# Fitting a minibinder to a phosphoesterase

This phosphoesterase poses a problem of mixed chemistry. Exposed proline and tryptophan rings lie alongside histidines, arginines and polar loops, so a binder has to cover nonpolar surface while finding partners for any polar groups it buries. Every structure and every shift in binding described here comes from computation, not experiment.

Target sequence: MAEQPPLILTLQLDEPAFAYFNALRQAHFPANINYLDAHLTLFHHLPNTPAVSGLLEEVAVRQSIISLEVSAVIKLGRGVAYKMQSPALTALQEYLKQQWQPWLTPQNRQGFRPHITIQNKVEVETANQLYEELAAAFSPFTAKGVGLSLWEYRGGPWHKVRDYNFRNI

Starting binder, 75 residues: QEEEIDFSNLTREELRAILKMFYSQFMEMLEAFKNGDGGFWPFDGDDDEITEEQFKAYAKEYYEMFRQLYRLLFQ

Predicted starting complex, target first:
Amino acid sequence: MAEQPPLILTLQLDEPAFAYFNALRQAHFPANINYLDAHLTLFHHLPNTPAVSGLLEEVAVRQSIISLEVSAVIKLGRGVAYKMQSPALTALQEYLKQQWQPWLTPQNRQGFRPHITIQNKVEVETANQLYEELAAAFSPFTAKGVGLSLWEYRGGPWHKVRDYNFRNI
Amino acid sequence: QEEEIDFSNLTREELRAILKMFYSQFMEMLEAFKNGDGGFWPFDGDDDEITEEQFKAYAKEYYEMFRQLYRLLFQ
């Protein structure tokens, strides 16, 4: 338990949504520090224990495909992200939060604000320009969450541990 | 958030593991903040840098959790 890398949980996006966001991330995230593909994080720094992976198996077999509304472009201090709204995703995240309650860091206990970052760590003026461009062209659209992905944090690129597919209904 | 966390279903070994994990996470957050990296939380570089005010709020939450864990383990 104590010696394993902490775990990260992300929502697995449908292929078209992933391709869309990842193309933006590849274009706008500084290449020399872009260790990751586009992603939607549910939890950071979960304990690396069989209890975490066991719960995810149980949850995924019961979870239908999740509808997401991509509802806005949002400005980070030095970057840009897309904001999501989804009652089903919020319910799933809240359920997991309750099940893992004593193991969660203060950061994981904060209100859930699902988003996908496509740029960070740039000059403020660069972020402002991209934000204005993307927001001006933005119309809300739908994406889907099709599963969960579990990763180990090892100080740089994340190492995939497992995918958990949702029910295809 | 100053909620009391329910540790009642955990063994003493689990409580020690939680204490160690939370301490490690607090130290990583502190180091990132001291170095001006601010965005170390959530460690993937994808969120805003935390402000000094936010850092203080998190530090207070960690402190209260450490106090709870200490009482359970050593008292």

The binder's N-terminal loop and first helix lie against the target's Pro102 and Trp103. Its acidic central loop reaches the target's histidines, and its second helix covers the target's Pro106. Each mutant is compared with the parent sequence, the best design up to that point.

## 1. Positions 18 and 43

The binder takes arginine in place of Ile18, which rests on the target's Pro102 and Trp103, and isoleucine in place of Phe43, which meets the target's His45 and Tyr153. The mutant scores below the parent sequence. Arg18 keeps only Trp103, and Ile43 merely grazes the target. Lost nonpolar contact at either position could be responsible.

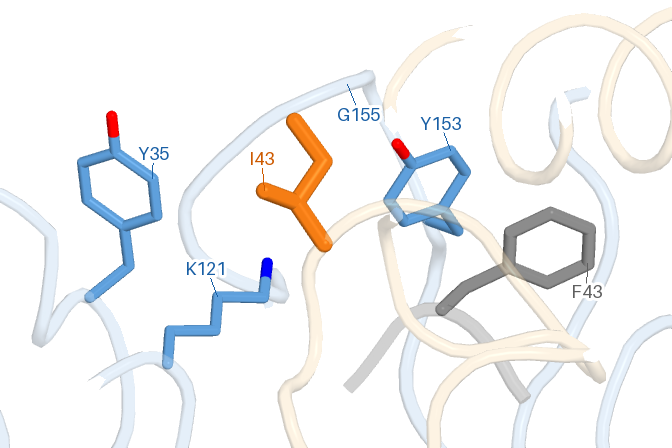
Isoleucine in place of Phe43 near the target's Tyr35, Tyr153 and Gly155, with the old side chain gray, the new one orange and target residues blue. Only one of the repeated predictions is pictured each time, with dashes for its possible hydrogen bonds; the discussion ignores those that don't recur across predictions.

## 2. Positions 14, 22, 39 and 49

This mutant has glutamine in place of Glu14, methionine in place of Phe22, glutamine in place of Gly39 and tyrosine in place of Glu49. On the target, Glu14 touches Trp103, Phe22 spans Trp103 to Thr105, Gly39 brushes Lys121 and Glu49 pairs with Arg78.

The modelled interaction gets much weaker. Met22 reaches only Thr105, and Tyr49 leans on Arg78 without a salt bridge. Gln39's new contacts with Arg78 and Lys121 apparently cannot make up for these losses.

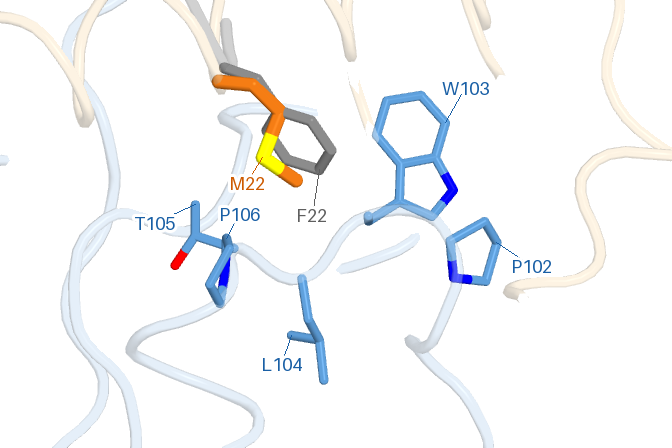
Methionine in place of Phe22 beside the target's Trp103, Leu104 and Thr105.

## 3. Positions 21 and 44

Next come phenylalanine in place of Met21, a first-helix residue against the target's Pro47 and Trp103, and glutamate in place of Asp44, which hydrogen-bonds to the target's His39 and touches its Trp158.

The mutant ranks higher and becomes the parent sequence. Phe21 lies against the target's Leu46, Pro47 and Thr105, while Glu44 bonds to the target's His44. A rigid ring may fill that patch better, and the longer acid may suit its new partner, but their contributions cannot be separated.

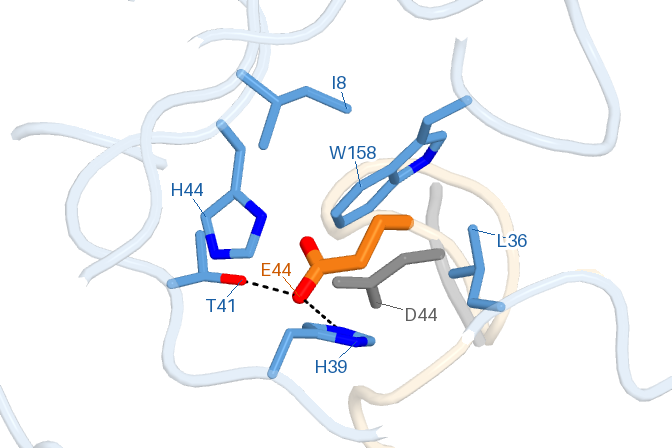
Glutamate in place of Asp44 near the target's His39, His44 and Trp158.

## 4. Positions 21 and 43

The changes are isoleucine in place of Phe21, on the target's Leu46, Pro47 and Thr105, and tyrosine in place of Phe43, which now only skims the target's Gln107 and Gln110.

This pair scores far below the parent sequence. Ile21 retains only Pro47, Tyr43 finds no steady partner, and the binder shifts, drawing its Tyr58 off the target's Pro106 and Gln107. The smaller, branched side chain plausibly covers too little of the patch at position 21.

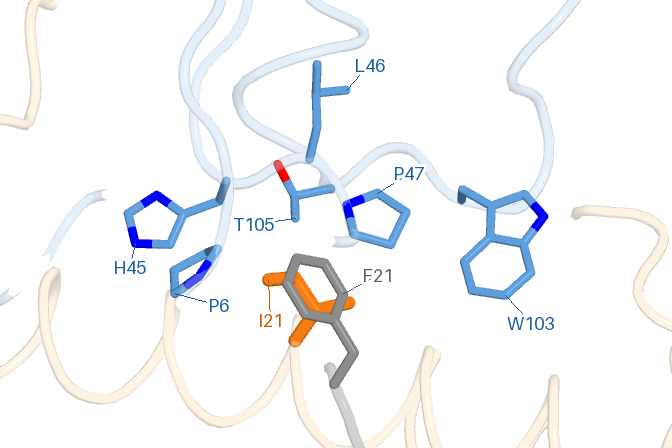
Isoleucine in place of Phe21 near the target's Leu46, Pro47 and Thr105.

## 5. Positions 46 and 62

Here the binder has glutamate in place of Asp46, a hydrogen-bond partner of the target's His39, and lysine in place of Tyr62, which covers the target's Pro106.

The mutant ranks much lower, and its placement is too uncertain to assign contacts. Aromatic rings stack well on proline, so a flexible cation may be a poor substitute, though the longer acid could also contribute.

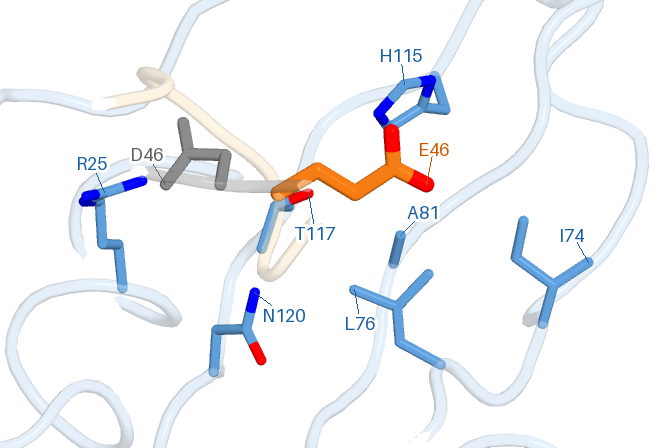
Glutamate in place of Asp46, overlaid on the parent's pose near the target's Arg25, His115 and Thr117.

## 6. Positions 18, 21, 29 and 47

The first helix takes phenylalanine in place of Ile18, methionine in place of Phe21 and leucine in place of Met29; the loop takes glutamate in place of Asp47. Ile18 and Phe21 cover the target's Pro102–Trp103 and Leu46–Pro47 patches, Met29 grazes its Gln107, and Asp47 makes a backbone hydrogen bond to its Asn120.

The modelled interaction is far weaker, with no reliable pose. Giving up the ring at 21 may matter, but methionine served there in the starting binder, so it is unlikely to explain everything.

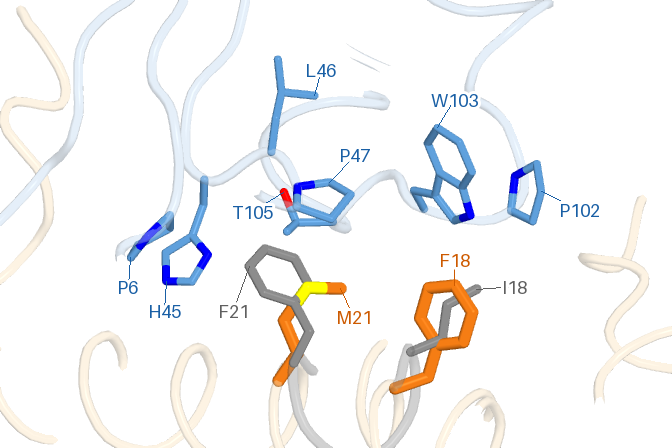
Methionine in place of Phe21 and phenylalanine in place of Ile18, with the target's Pro47, Pro102 and Trp103.

## 7. Positions 14, 22, 25 and 36

The binder receives tyrosine in place of Glu14, Phe22 and Gly36, and asparagine in place of Gln25. Glu14 and Phe22 touch the target's Trp103, Gln25 bonds to the target's His45, and Gly36 has no steady partner.

The result scores below the parent sequence. Tyr14 bonds to Trp103, Tyr22 bonds to the target's backbone at Pro102 and Leu104, and Asn25 keeps His45. However, binder residues 21 and 22 both leave the target's Thr105, and the binder's Asp46 loses the target's His39. The new hydrogen bonds may not repay the cost of burying polar groups.

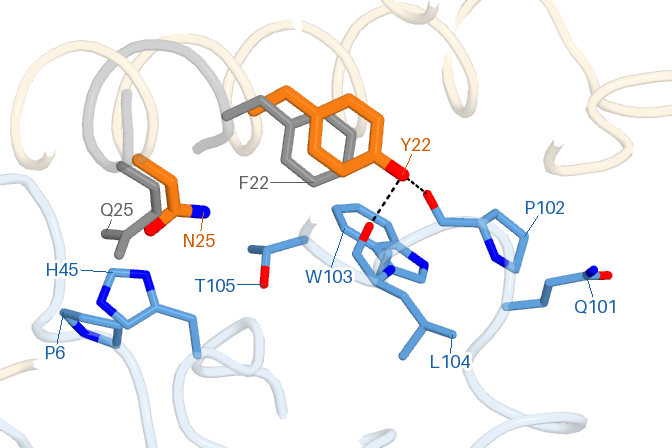
Tyrosine in place of Phe22 and asparagine in place of Gln25, near the target's His45, Pro102 and Leu104.

## 8. Positions 21, 44, 48 and 65

This mutant carries tyrosine in place of Phe21, valine in place of Glu44, glutamate in place of Asp48 and proline in place of Met65. On the target, Phe21 covers Leu46 and Pro47, Glu44 bonds to His44, Asp48 brushes Leu76 and Asn120, and Met65 rests on Pro106.

It ranks far lower. Tyr21 bonds to the backbone of the target's His45 but leaves Leu46, and the other new residues make no steady contact. Proline probably distorts the second helix, whose Tyr58 also leaves Pro106.

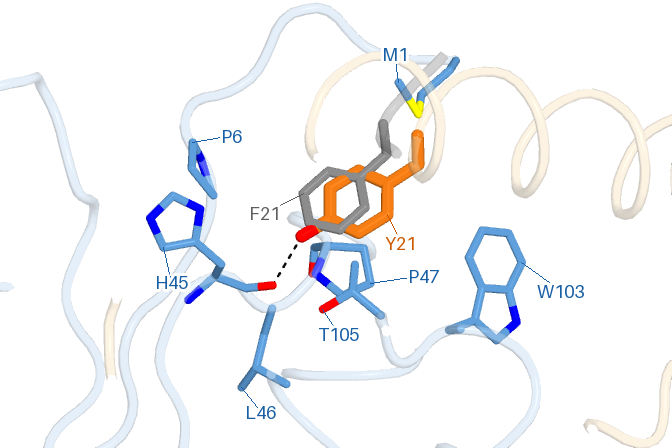
Tyrosine in place of Phe21 beside the target's His45, Pro47 and Thr105.

## 9. Positions 10, 21, 44 and 58

Now there is aspartate in place of Leu10, leucine in place of Phe21, methionine in place of Glu44 and leucine in place of Tyr58. The old residues meet the target at Pro102, the Leu46–Pro47 patch, His44, and Pro106 with Gln107 and Gln110, respectively.

The modelled interaction weakens sharply, and no dependable pose emerges. Removing aromatic rings while placing a charge beside a proline may undermine several anchors at once.

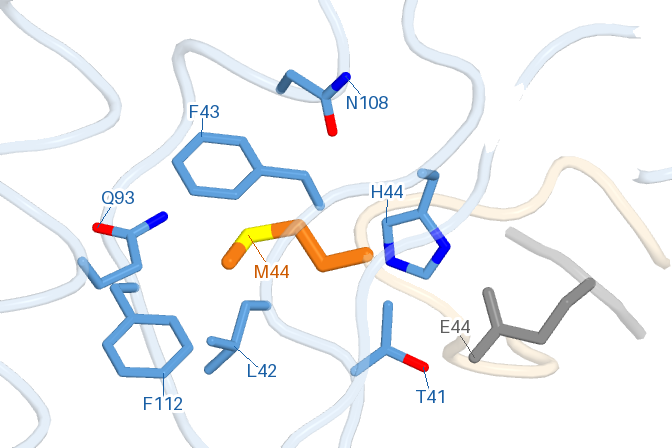
Methionine in place of Glu44, overlaid on the parent's pose near the target's Thr41, Phe43 and His44.

## 10. Positions 46 and 48

The loop takes glutamate in place of both Asp46, bonded to the target's His39, and Asp48, lightly touching the target's Leu76 and Asn120.

The mutant ranks about level with the parent sequence, which is retained. Both glutamates make only glancing contact, but the binder's Gly45 gains a backbone bond to Asn120, perhaps in compensation. This tolerance casts suspicion on Lys62 in mutant 5.

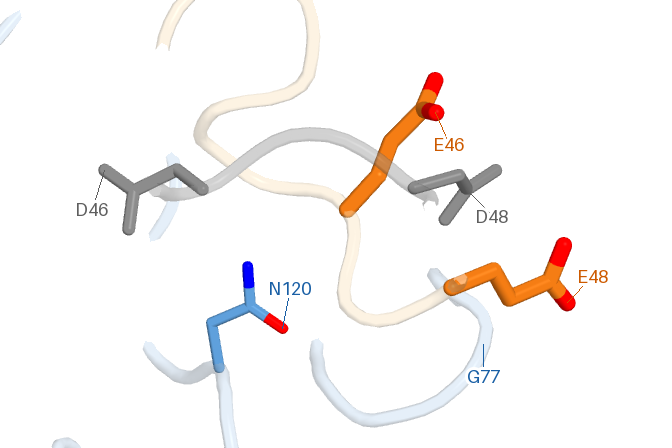
Glutamate in place of Asp46 and Asp48, near the target's Gly77 and Asn120.

## 11. Positions 40, 44, 47 and 49

The changes are leucine in place of Phe40, proline in place of Glu44, phenylalanine in place of Asp47 and serine in place of Glu49. Glu44 and Asp47 bond to the target's His44 and Asn120, while Phe40 skims its Tyr153 and Glu49 its Arg78 and Lys121.

The modelled interaction gets weaker. Both hydrogen bonds disappear, and none of the new residues makes substantial contact. Stripping acids probably leaves the loop poorly matched to this polar, basic surface.

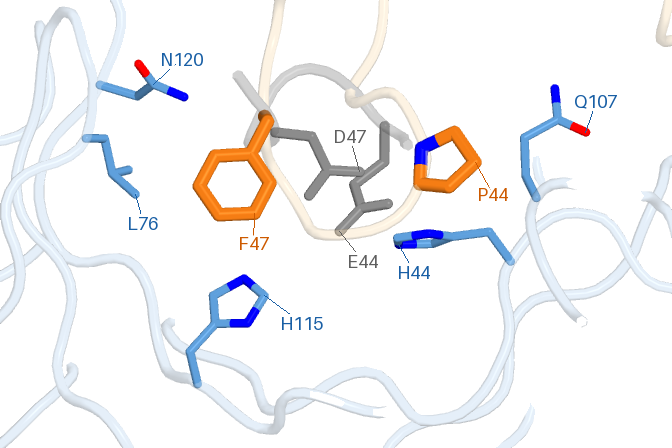
Proline in place of Glu44 and phenylalanine in place of Asp47, near the target's His44, Gln107 and Asn120.

## 12. Positions 18, 20, 24 and 44

This binder has arginine in place of Ile18, glutamate in place of Lys20 and Ser24, and glycine in place of Glu44. On the target, Ile18 covers Pro102 and Trp103, Lys20 forms a salt bridge with Glu3, Ser24 brushes Glu3, and Glu44 bonds to His44.

It scores far below the parent sequence. Arg18 and Gly44 find hydrogen bonds involving backbone atoms, but the salt bridge is gone and Glu24 sits close to the target's Glu3. Attraction turned to repulsion is a likely contributor.

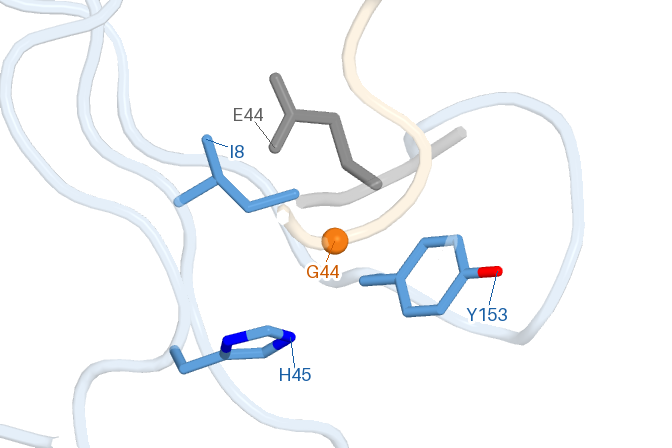
Glycine in place of Glu44 near the target's Ile8, His45 and Tyr153.

## 13. Positions 4, 10, 44 and 49

Here we have valine in place of Glu4, histidine in place of Leu10, isoleucine in place of Glu44 and asparagine in place of Glu49. Leu10 rests on the target's Pro102 and Glu44 bonds to its His44; Glu4 and Glu49 only graze it.

The ranking is essentially unchanged, and the parent sequence stays. His10 keeps Pro102, Ile44 makes a backbone bond to the target's Tyr153, and Asn49 bonds to the target's Asn120. The loop seems able to trade partners, so Glu44 is not indispensable.

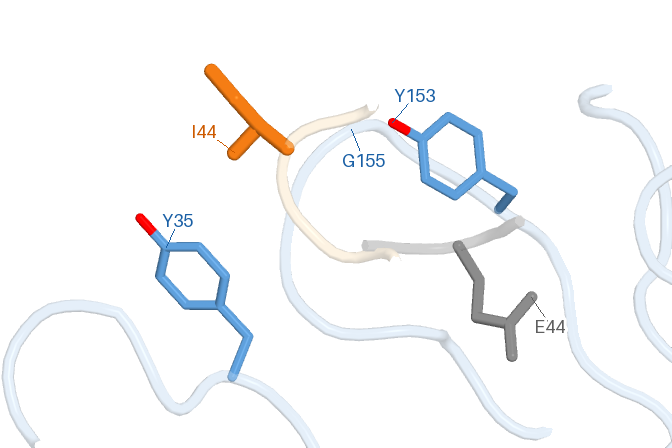
Isoleucine in place of Glu44 near the target's Tyr35, Tyr153 and Gly155.

## 14. Positions 14, 18, 45 and 47

The binder takes aspartate in place of Glu14, glutamine in place of Ile18, leucine in place of Gly45 and glutamate in place of Asp47. Glu14 and Ile18 touch the target's Trp103, with Ile18 also on Pro102. Gly45 has no steady partner, and Asp47 makes a backbone bond to the target's Asn120.

The modelled interaction gets stronger, and this mutant becomes the parent sequence. Leu45 reaches the target's Phe29 and Ile33 and makes a backbone bond to Asn120. Glu47 keeps Asn120, lies against the target's His44 and bonds to its His115. Asp14 and Gln18 both retain Trp103. Newly buried nonpolar surface and a longer-reaching acid are plausible reasons, although neither is isolated and Glu47 did not rescue mutant 6.

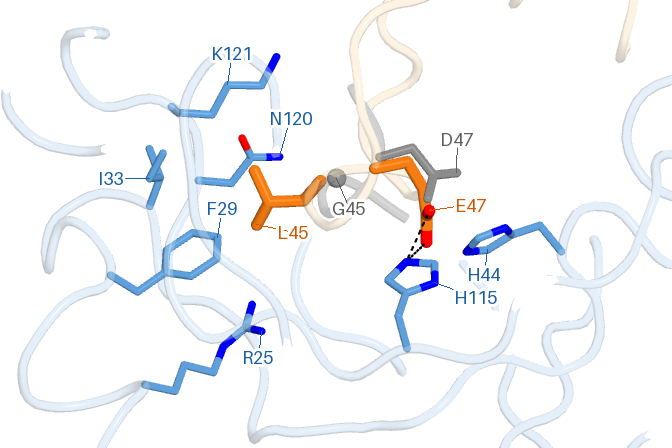
Glutamate in place of Asp47 and leucine in place of Gly45, with the target's Phe29, Ile33, His115 and Asn120.

## 15. Positions 5 and 43

The changes are proline in place of Ile5, which touches the target's Gln101, Pro102 and Arg109, and serine in place of Phe43, which meets the target's His45 and Tyr153.

The mutant scores about the same, so the parent sequence stands. Pro5 retains Arg109 and Ser43 retains Tyr153. The ring at 43 appears dispensable here, which hints that changes at 18 and 21 mattered more in mutants 1 and 4.

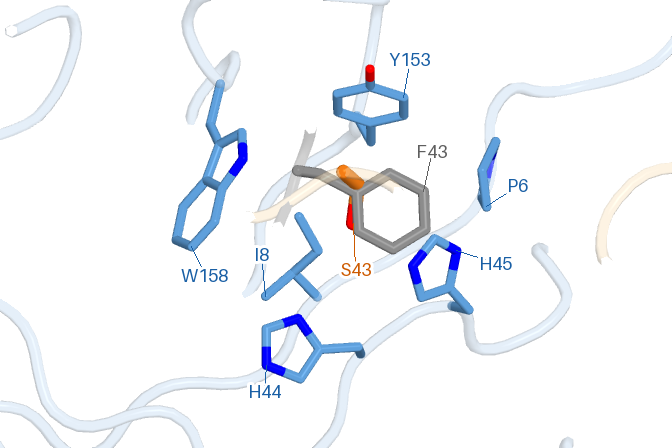
Serine in place of Phe43 near the target's His45, Tyr153 and Trp158.

## 16. Positions 5 and 7

The N-terminal loop takes aspartate in place of Ile5 and isoleucine in place of Phe7. Both old residues lie against the target's Pro102, and Ile5 also meets its Gln101 and Arg109.

This mutant ranks lower. Neither new residue holds a steady contact, and the binder's Leu10 leaves the target's Pro102 and Trp103. These side chains probably work as a nonpolar cluster that the changes loosen.

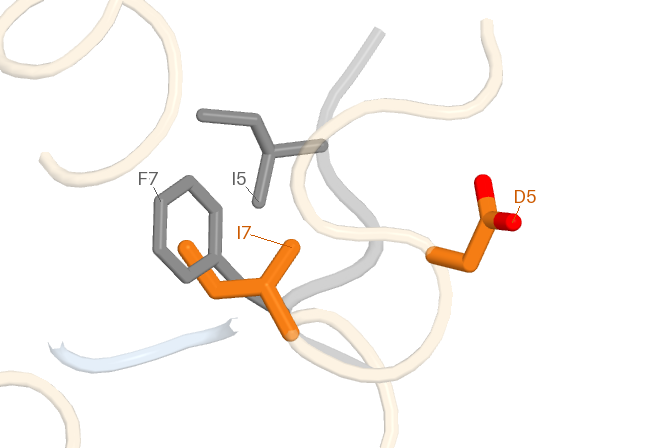
Aspartate in place of Ile5 and isoleucine in place of Phe7, with no target residue close enough to be drawn.

## What the predictions favor

The best design is mutant 14, which also carries Phe21 and Glu44 from mutant 3. It ranks far above the starting binder, with a confidently predicted interface.

Final sequence: QEEEIDFSNLTREDLRAQLKFFYSQFMEMLEAFKNGDGGFWPFELDEDEITEEQFKAYAKEYYEMFRQLYRLLFQ

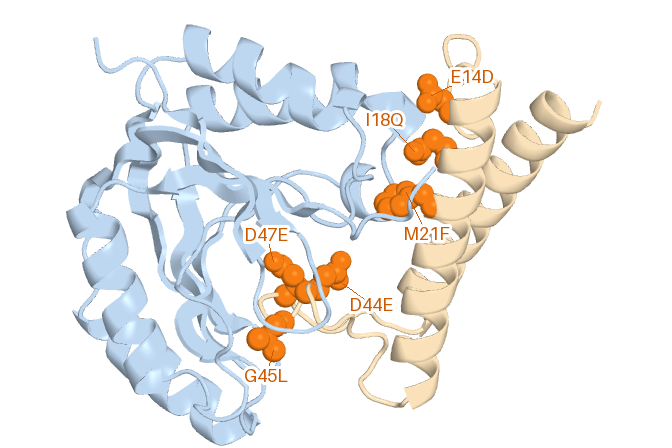
The final complex, with the target pale blue, the binder pale orange and side chains that differ from the start as orange spheres.

The predictions favor nonpolar cover for the target's exposed rings. The binder's Ile5, Phe7 and Leu10 gather around the target's Pro102, Phe21 lies on its Leu46 and Pro47, and Phe22 spans its Trp103 to Thr105. The binder's Tyr58, Tyr62 and Met65 cover the target's Pro106. Every mutant that replaces Phe21 or Phe22 ranks lower, though always with other changes present.

In the central loop, the favored pattern is a leucine at 45, reaching the target's Phe29 and Ile33, amid acids. The binder's Glu44 bonds to the target's His45, Asp46 to its Arg25 and His39, Glu47 to its His115, and Glu49 to its Arg78 and Lys121. Binder positions 43 and 44 allow some variation, and Asp46 could be lengthened in one setting.

The models argue against acids facing the target's Glu3, where the binder's Lys20 supplies a complementary charge. They also discourage arginine at binder position 18, proline in the second helix, removing several loop acids together, and exchanging nonpolar cover for charged side chains.